Mutating a minibinder against a DUF3939 protein

A tyrosine in a loop, set among short helical stretches and charged side chains, marked the binding site on the target, a DUF3939 domain-containing protein from Ammoniphilus. Every structure and outcome here was computed, and none was checked by experiment.

The target sequence, possibly one domain of the protein: MLKRFKRWLAPSSKQAEIEQPHQKWPLKEISIEEVKGAVARFAKEKADGIYLSVLIKENLALDYDLLAPYLKAIPKDPYYMSRETYEIFDEATTPHMIDQIQKAVDRYIDIEEKFPIEEGNANLKICYYKLRPYLKESPSFDTYLTTEENLITRKRPRQI

The starting binder, of 83 residues: MAVTRERYERVRFRLEEEESDDPRFVKIRITLFDRDGGIRASKSVHVPRSASPDSRQEQIREAIDRMLGRPSRAERRARRRVQ

A model of the two together, with the target as the first chain:
């Protein structure tokens, strides 16, 4: 029953009135590599019970209240992170699509007990036709199944 | 035997705010109950204090899924790739 979430949707709003909401970090041009470094440092330094996904907002944008101390800045342009693969992007479309593909792949494997790959493809290329029951958006890029974790990647496997 | 395909949409639970050592977060104890009212699981999670209501909901949903045996897929996969 989804109504049970009502209790935790009621914010503990009393705390919000006590704190200063603004940080004094400057807006700067920040490279994606700098953002990746900050995320990696956050991941290494976080306490147990803090999931890395705390960095990901509803729209996949990164949370700079948490990351700005590592960057000593707030990026002028936002960065995004996929929930399913923890990959970082400078736009939201690709990480959203990756999340949808990964979910569809996982559901397909769970239900069909097969891998959703193209027949005869040595690279384990994901077959989007097989995913049609589980994936309503049409991907604009190829993905490949890695063999060790059912994790998808956009990197084509090594050719022999 | 765990039911890996069934998401726990009818699981009874309680949320309780706890003291957090980190002012950036609200610490929330999630208690899940079995059908007889006994405690099935209890864990604390950290939710960013600045999180929107929708983001907070997503964080709590993720935590409940993990408590019910859904693999922490991205976390485990990220750790394996770092090896």
């Amino acid at each position: 029953m989804l109504k049970r979430f009502k209790r935790w949707l009621a914010p503990s709003s009393k705390q919000a009135e006590i704190e200063q909401p603004h940080q004094k970090w400057p807006l700067k041009e920040i490279s994606i590599e700098e953002v990746k470094g900050a995320v990696a440092r956050f991941a290494k330094e976080k306490a147990d019970g803090i999931y890395l996904s705390v960095l990901i907002k509803e729209n996949l944008a990164l949370d700079y209240d948490l990351l700005a101390p590592y960057l000593k800045a707030i990026p002028k342009d936002p960065y995004y992170m996929s929930r399913e693969t923890y990959e970082i992007f400078d736009e939201a479309t690709t990480p959203h699509m990756i999340d949808q593909i990964q979910k569809a792949v996982d559901r397909y494997i769970d239900i069909e007990e097969k891998f959703p790959i193209e027949e005869g493809n040595a690279n384990l290329k994901i077959c989007y036709y097989k995913l049609r029951p589980y994936l309503k958006e049409s991907p604009s890029f190829d993905t490949y199944l890695t063999t060790e974790e059912n994790l998808i990647t956009r990197k084509r496997p090594r050719q022999i | 035997m765990a039911v890996t395909r069934e998401r726990y949409e009818r699981v009874r639970f309680r949320l309780e705010e706890e003291e957090s050592d980190d002012p950036r977060f609200v610490k929330i104890r999630i208690t899940l109950f079995d059908r007889d009212g006994g405690i099935r699981a209890s864990k604390s999670v950290h939710v960013p204090r600045s999180a929107s209501p929708d983001s907070r909901q997503e964080q709590i949903r993720e935590a409940i899924d993990r408590m019910l045996g859904r693999p922490s897929r991205a976390e485990r996969r990220a750790r394996r790739r770092v090896q």

That tyrosine, target Y51, lay against the binder's fourth strand and first helix, while the binder's second helix reached target K46, Y86 and D106. Each candidate was made from the incumbent, the leading design at that point, and compared with it.

1. S55Q, in the binder's first helix, greatly improved predicted binding. The serine had only grazed target I56 and K57, whereas the glutamine hydrogen-bonded to the backbone of target V54 and I56. Its longer side chain probably brought a polar group within reach of a main chain that serine could not engage. The binder also repositioned, adding contacts from its H46 to target G49 and its R73 to target Q102, so the benefit may have been spread more widely. This candidate became the incumbent.

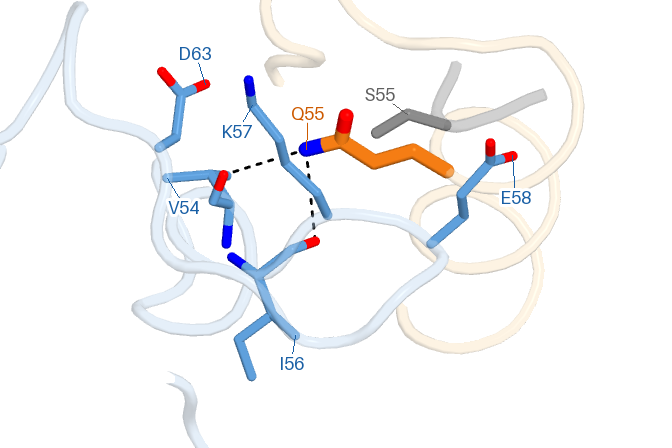
S55Q near target V54, I56 and K57, with the old side chain in gray, the new one in orange and target residues in blue. These views use one predicted model apiece and draw its polar contacts as dashes; the text goes by what most predictions agree on, which may be fewer bonds.

2. E58F, in the same helix, was favored by the calculation and was kept. Both side chains rested against target R83, but the glutamate had made no salt bridge with it. An aromatic ring offers a broad face to an arginine and costs less to remove from water than a carboxylate, which may explain the gain.

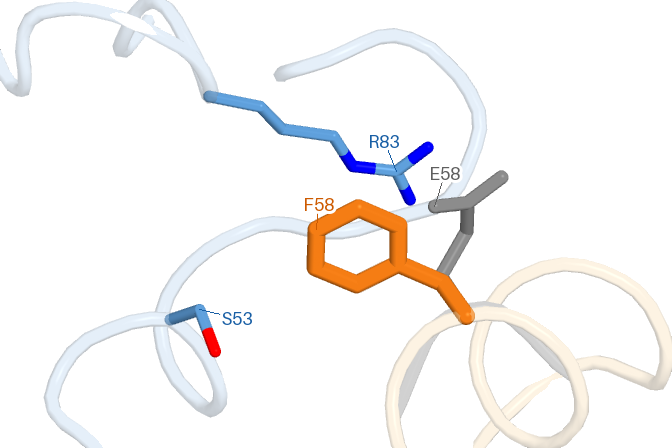
E58F beside target R83 and S53.

3. With R76D and R77M together in the second helix, predicted affinity decreased. Binder R76 had formed a salt bridge with target E149, and the aspartate found no lasting partner. Binder R77 had paired with target E148 and touched L151; the methionine lay against E148 and E149 without a charge to offer them. The binder moved and lost other contacts, including the hydrogen bond from its S52 to target E58. Stripping positive charge from beside an acidic loop was the likely problem, though the cost could not be divided between the mutations. Both were discarded.

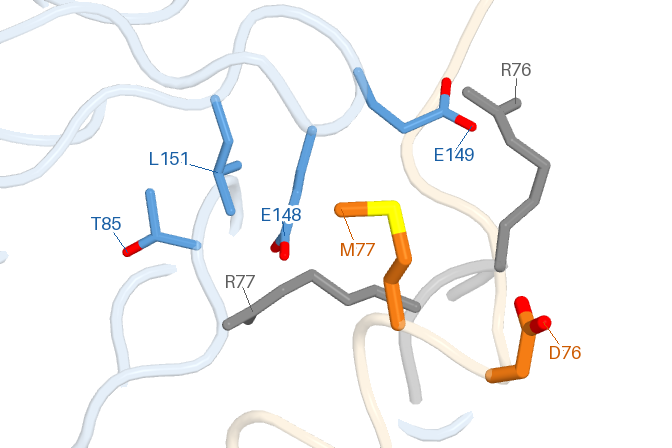
R76D and R77M near target E148, E149 and L151.

4. E75Q, also in the second helix, left predicted binding essentially unchanged. The glutamate had touched target Y51 and hydrogen-bonded to target Y86 and the backbone of L52, while the glutamine merely brushed the two tyrosines. The contacts did not explain why this loss was tolerated. The incumbent stayed.

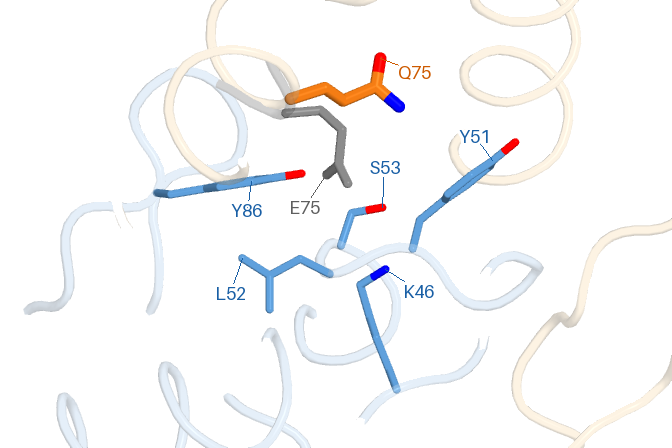
E75Q among target K46, Y51, L52 and Y86.

5. A63R, in the first helix, made no real difference to predicted affinity. The alanine had scarcely reached target Y51, and the arginine both leaned on it and hydrogen-bonded to it. The cost of ordering a long, flexible side chain may have offset these additions. The mutation was not retained.

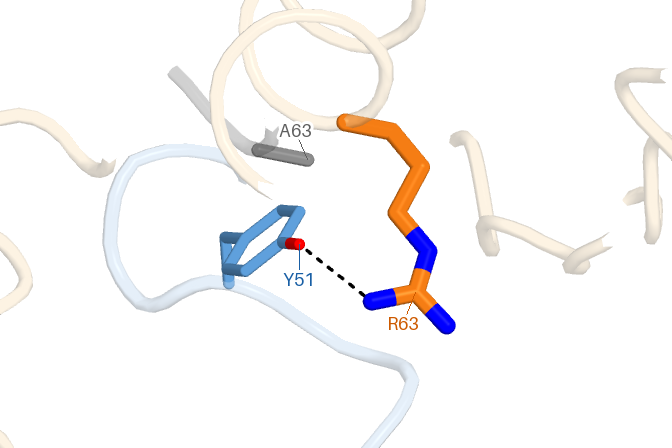
A63R next to target Y51.

6. Predicted binding improved with R66Y, about one turn farther along that helix. Arginine and tyrosine both lay against target Y51, but a rigid ring may have made the better partner for another ring. Elsewhere, binder E75 gained a salt bridge with target K46, a pairing also seen in the starting design, and binder R77 lost touch with target L151. The advantage therefore need not have been purely local. The candidate took over as incumbent.

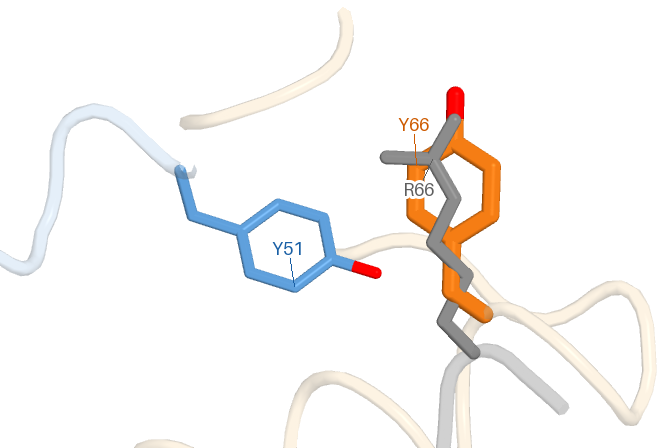
R66Y next to target Y51.

7. E62D, in the first helix, was disfavored by the calculation. The glutamate had hydrogen-bonded to target S53 while lying against Y51, and the aspartate kept only the hydrogen bond. Since the charge was the same, the extra methylene of glutamate seemed to matter, letting one side chain serve both target residues. E62 was kept.

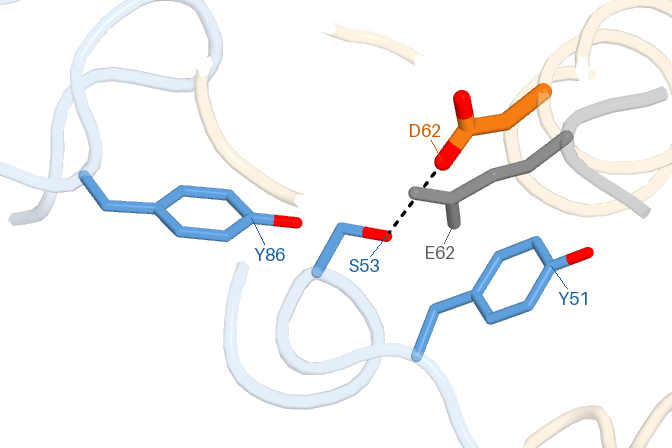
E62D near target Y51, S53 and Y86.

8. The pair E17Q and Q59N left predicted affinity about where it was. Binder position 17, in the second strand, had no persistent target contact with either residue. In the first helix, N59 preserved the hydrogen bond to target S53 but gave up Q59's contact with V54. Binder H46 and R79 also lost hydrogen bonds to the target backbone, and binder R73 lost a salt bridge with target E84. These losses carried no evident penalty, for reasons the contacts did not reveal. Neither mutation was carried forward.

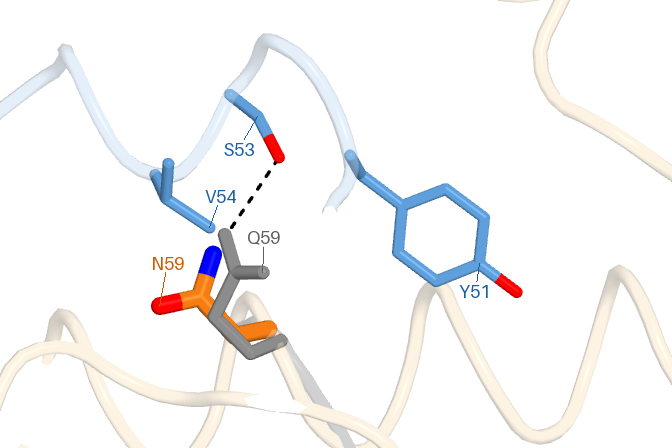
Q59N near target Y51, S53 and V54.

9. E75Q, now made in the incumbent carrying Y66, reduced predicted binding. Here the glutamate held a salt bridge with target K46 in addition to its contacts with Y51, L52 and Y86, and the glutamine again only skimmed the tyrosines. The binder shifted, and its R79 lost a hydrogen bond to the backbone of target D48. The salt bridge, absent from the incumbent in candidate 4, plausibly explained why removing the charge now mattered. The incumbent stood.

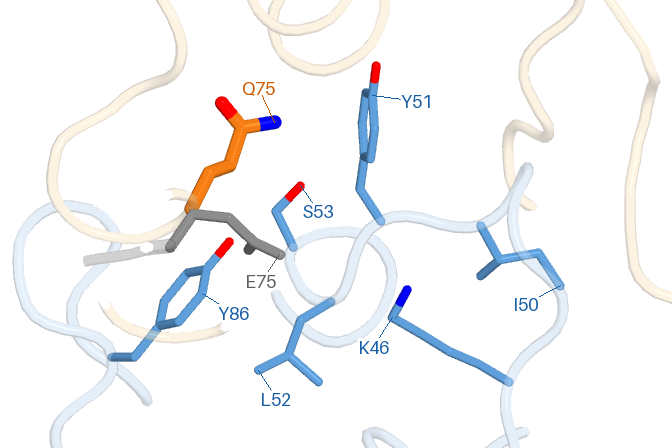
E75Q with target K46, Y51, L52 and Y86.

10. K43E and H46Y, both in the binder's fourth strand, together increased predicted affinity. Position 43 had no stable contact with the target before or after. H46 had hydrogen-bonded to the backbone of target G49 and touched I50; Y46 made a backbone-to-backbone hydrogen bond with G49 and lay against both residues. A snugger fit to this loop could have helped, as could the altered charge at position 43, and neither mutation was tested alone. Both entered the incumbent.

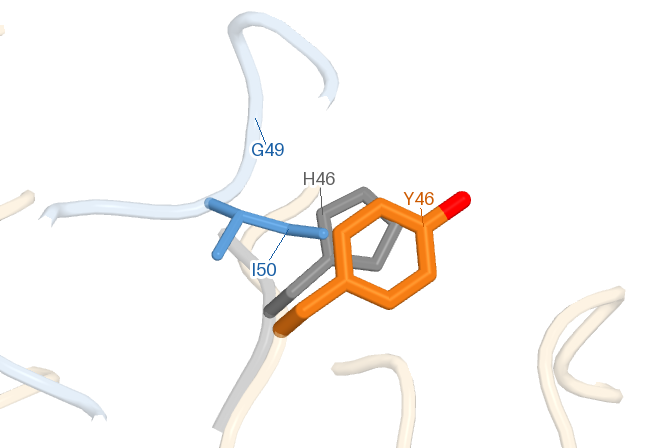
H46Y beside target G49 and I50.

11. When E62D was made in this incumbent, predicted affinity decreased sharply. As before, the aspartate held on to target S53 but lost Y51. This time binder R79 also parted from target Y51 and the backbone of D48, and binder D54 came close to the like-charged target E58. Those wider disturbances may account for the larger penalty. The mutation was dropped.

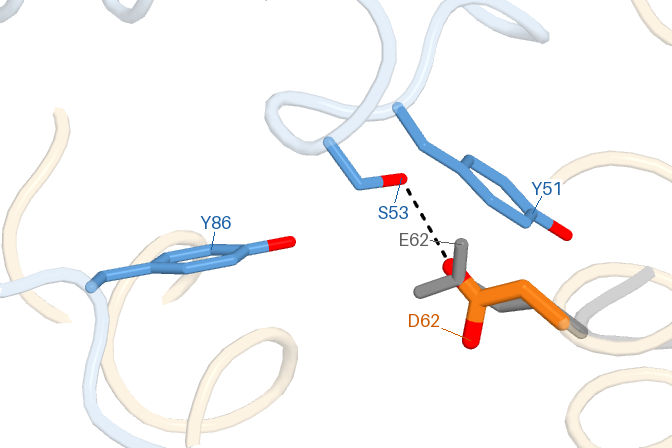
E62D with target Y51, S53 and Y86.

12. E75Q in the same incumbent was disfavored by the calculation. The salt bridge to target K46 and the hydrogen bonds to L52 and Y86 disappeared, the binder settled differently, and its R79 let go of target D48 and Y51. New links from binder D54 to target R83 and from binder E62 to target Y86 evidently did not compensate. The carboxylate appeared to help hold the second helix in place, and it stayed.

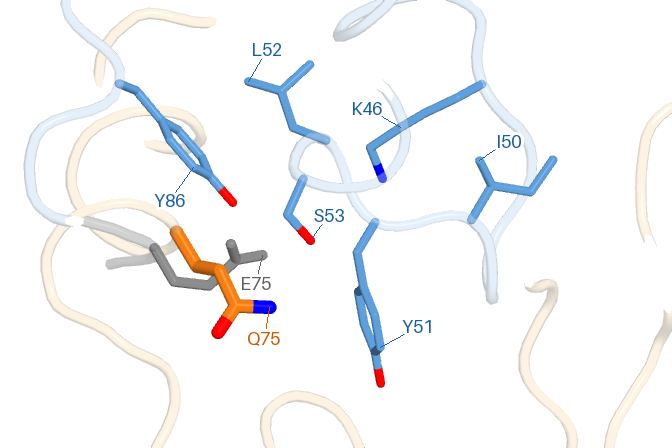
E75Q near target K46, Y51, L52 and Y86.

13. V82Y, near the end of the second helix, reduced predicted binding. The valine had sat against target A43 and K44. The tyrosine reached target V39, A40, A43, L52 and M81 and hydrogen-bonded to the backbone of Y86. However, the binder was displaced: its E62 lost target Y51, and its A74 lost T85 and Y86. Accommodating the large ring probably cost more across the interface than it earned locally, and the valine was retained.

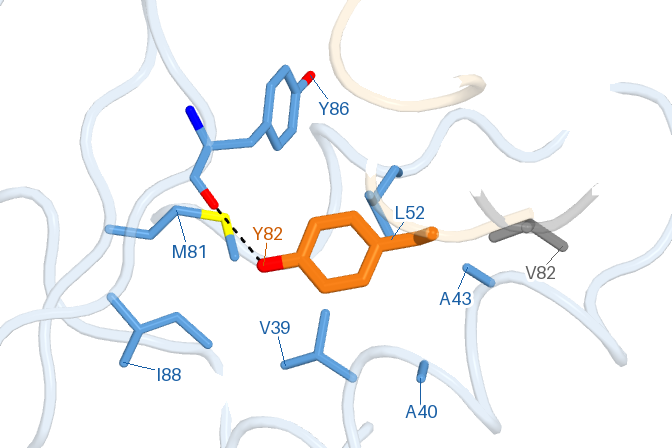
V82Y with target V39, A40, A43, L52, M81 and Y86, the old binder laid onto the new pose.

14. Predicted binding was greatly reduced by S72Y, in the loop just before the second helix. Neither residue made lasting contact with the target, so the effect was presumably indirect. The binding arrangement changed, and the neighboring binder R73 lost its hold on target Q102 and E149, although binder R77 picked up Q102 and Y86. Serine often caps the start of a helix, a role that a bulky tyrosine might have filled poorly. The candidate was set aside.

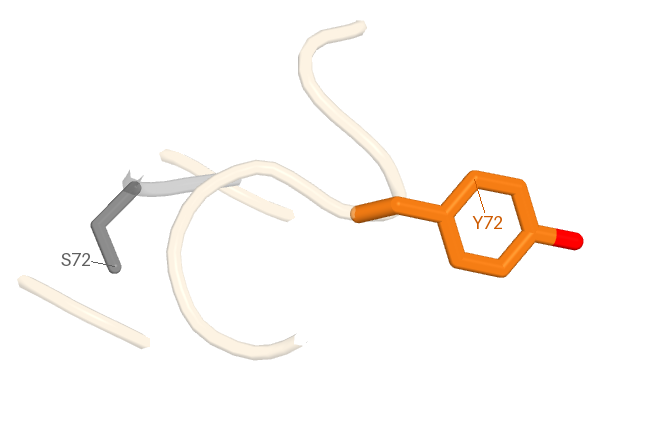
S72Y, with the old binder laid onto the new pose and no target residue close enough to be drawn.

15. Y46E, in the fourth strand, had no appreciable effect on predicted binding. The glutamate kept the backbone-to-backbone hydrogen bond with target G49 and the contact with I50, losing only the close fit against G49, while binder R79 gained a hydrogen bond to the backbone of target I50. This suggested that the main chain mattered more here than the ring, and cautioned against crediting tyrosine alone for candidate 10. The incumbent remained.

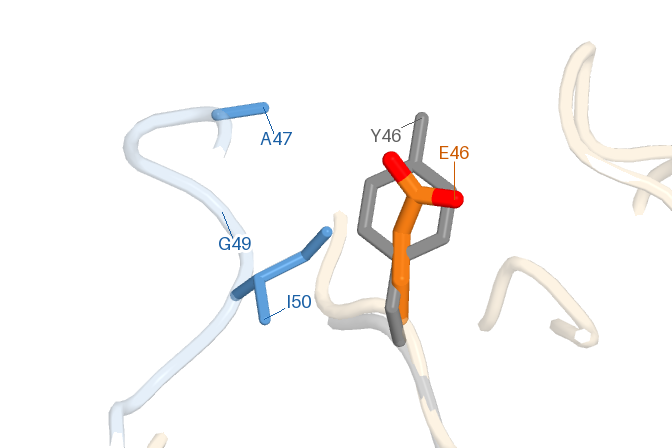
Y46E near target A47, G49 and I50.

The best design overall was candidate 10, carrying K43E, H46Y, S55Q, E58F and R66Y. Its interface was modelled with confidence, and its predicted binding was greatly improved over the start.

Its sequence: MAVTRERYERVRFRLEEEESDDPRFVKIRITLFDRDGGIRASESVYVPRSASPDQRQFQIREAIDYMLGRPSRAERRARRRVQ

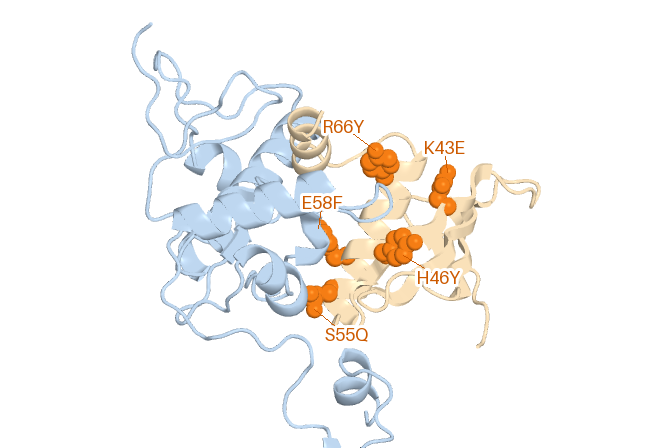
The whole final complex, with the target in pale blue, the binder in pale orange and the side chains that differ from the start as orange spheres.

The predictions favored a binder that surrounded target Y51, with a tyrosine at binder position 66 and a full-length glutamate at 62 that also reached target S53. In the same helix, they preferred glutamine at 55 for the target backbone around I56, and phenylalanine at 58 against target R83. Binder F25 covered the hydrophobic target residues I50, V54 and L66, though it was never varied, and binder position 46 met the backbone of target G49 with either tyrosine or glutamate.

In the second helix, the predictions favored glutamate at 75, between target K46 and Y86, and arginines at 76 and 77, tested only as a pair, facing target E149 and E148. They argued against shortening binder E62, neutralizing E75 where it paired with the lysine, removing the positive charge opposite the acidic loop, and placing a bulky tyrosine at binder position 72 or 82.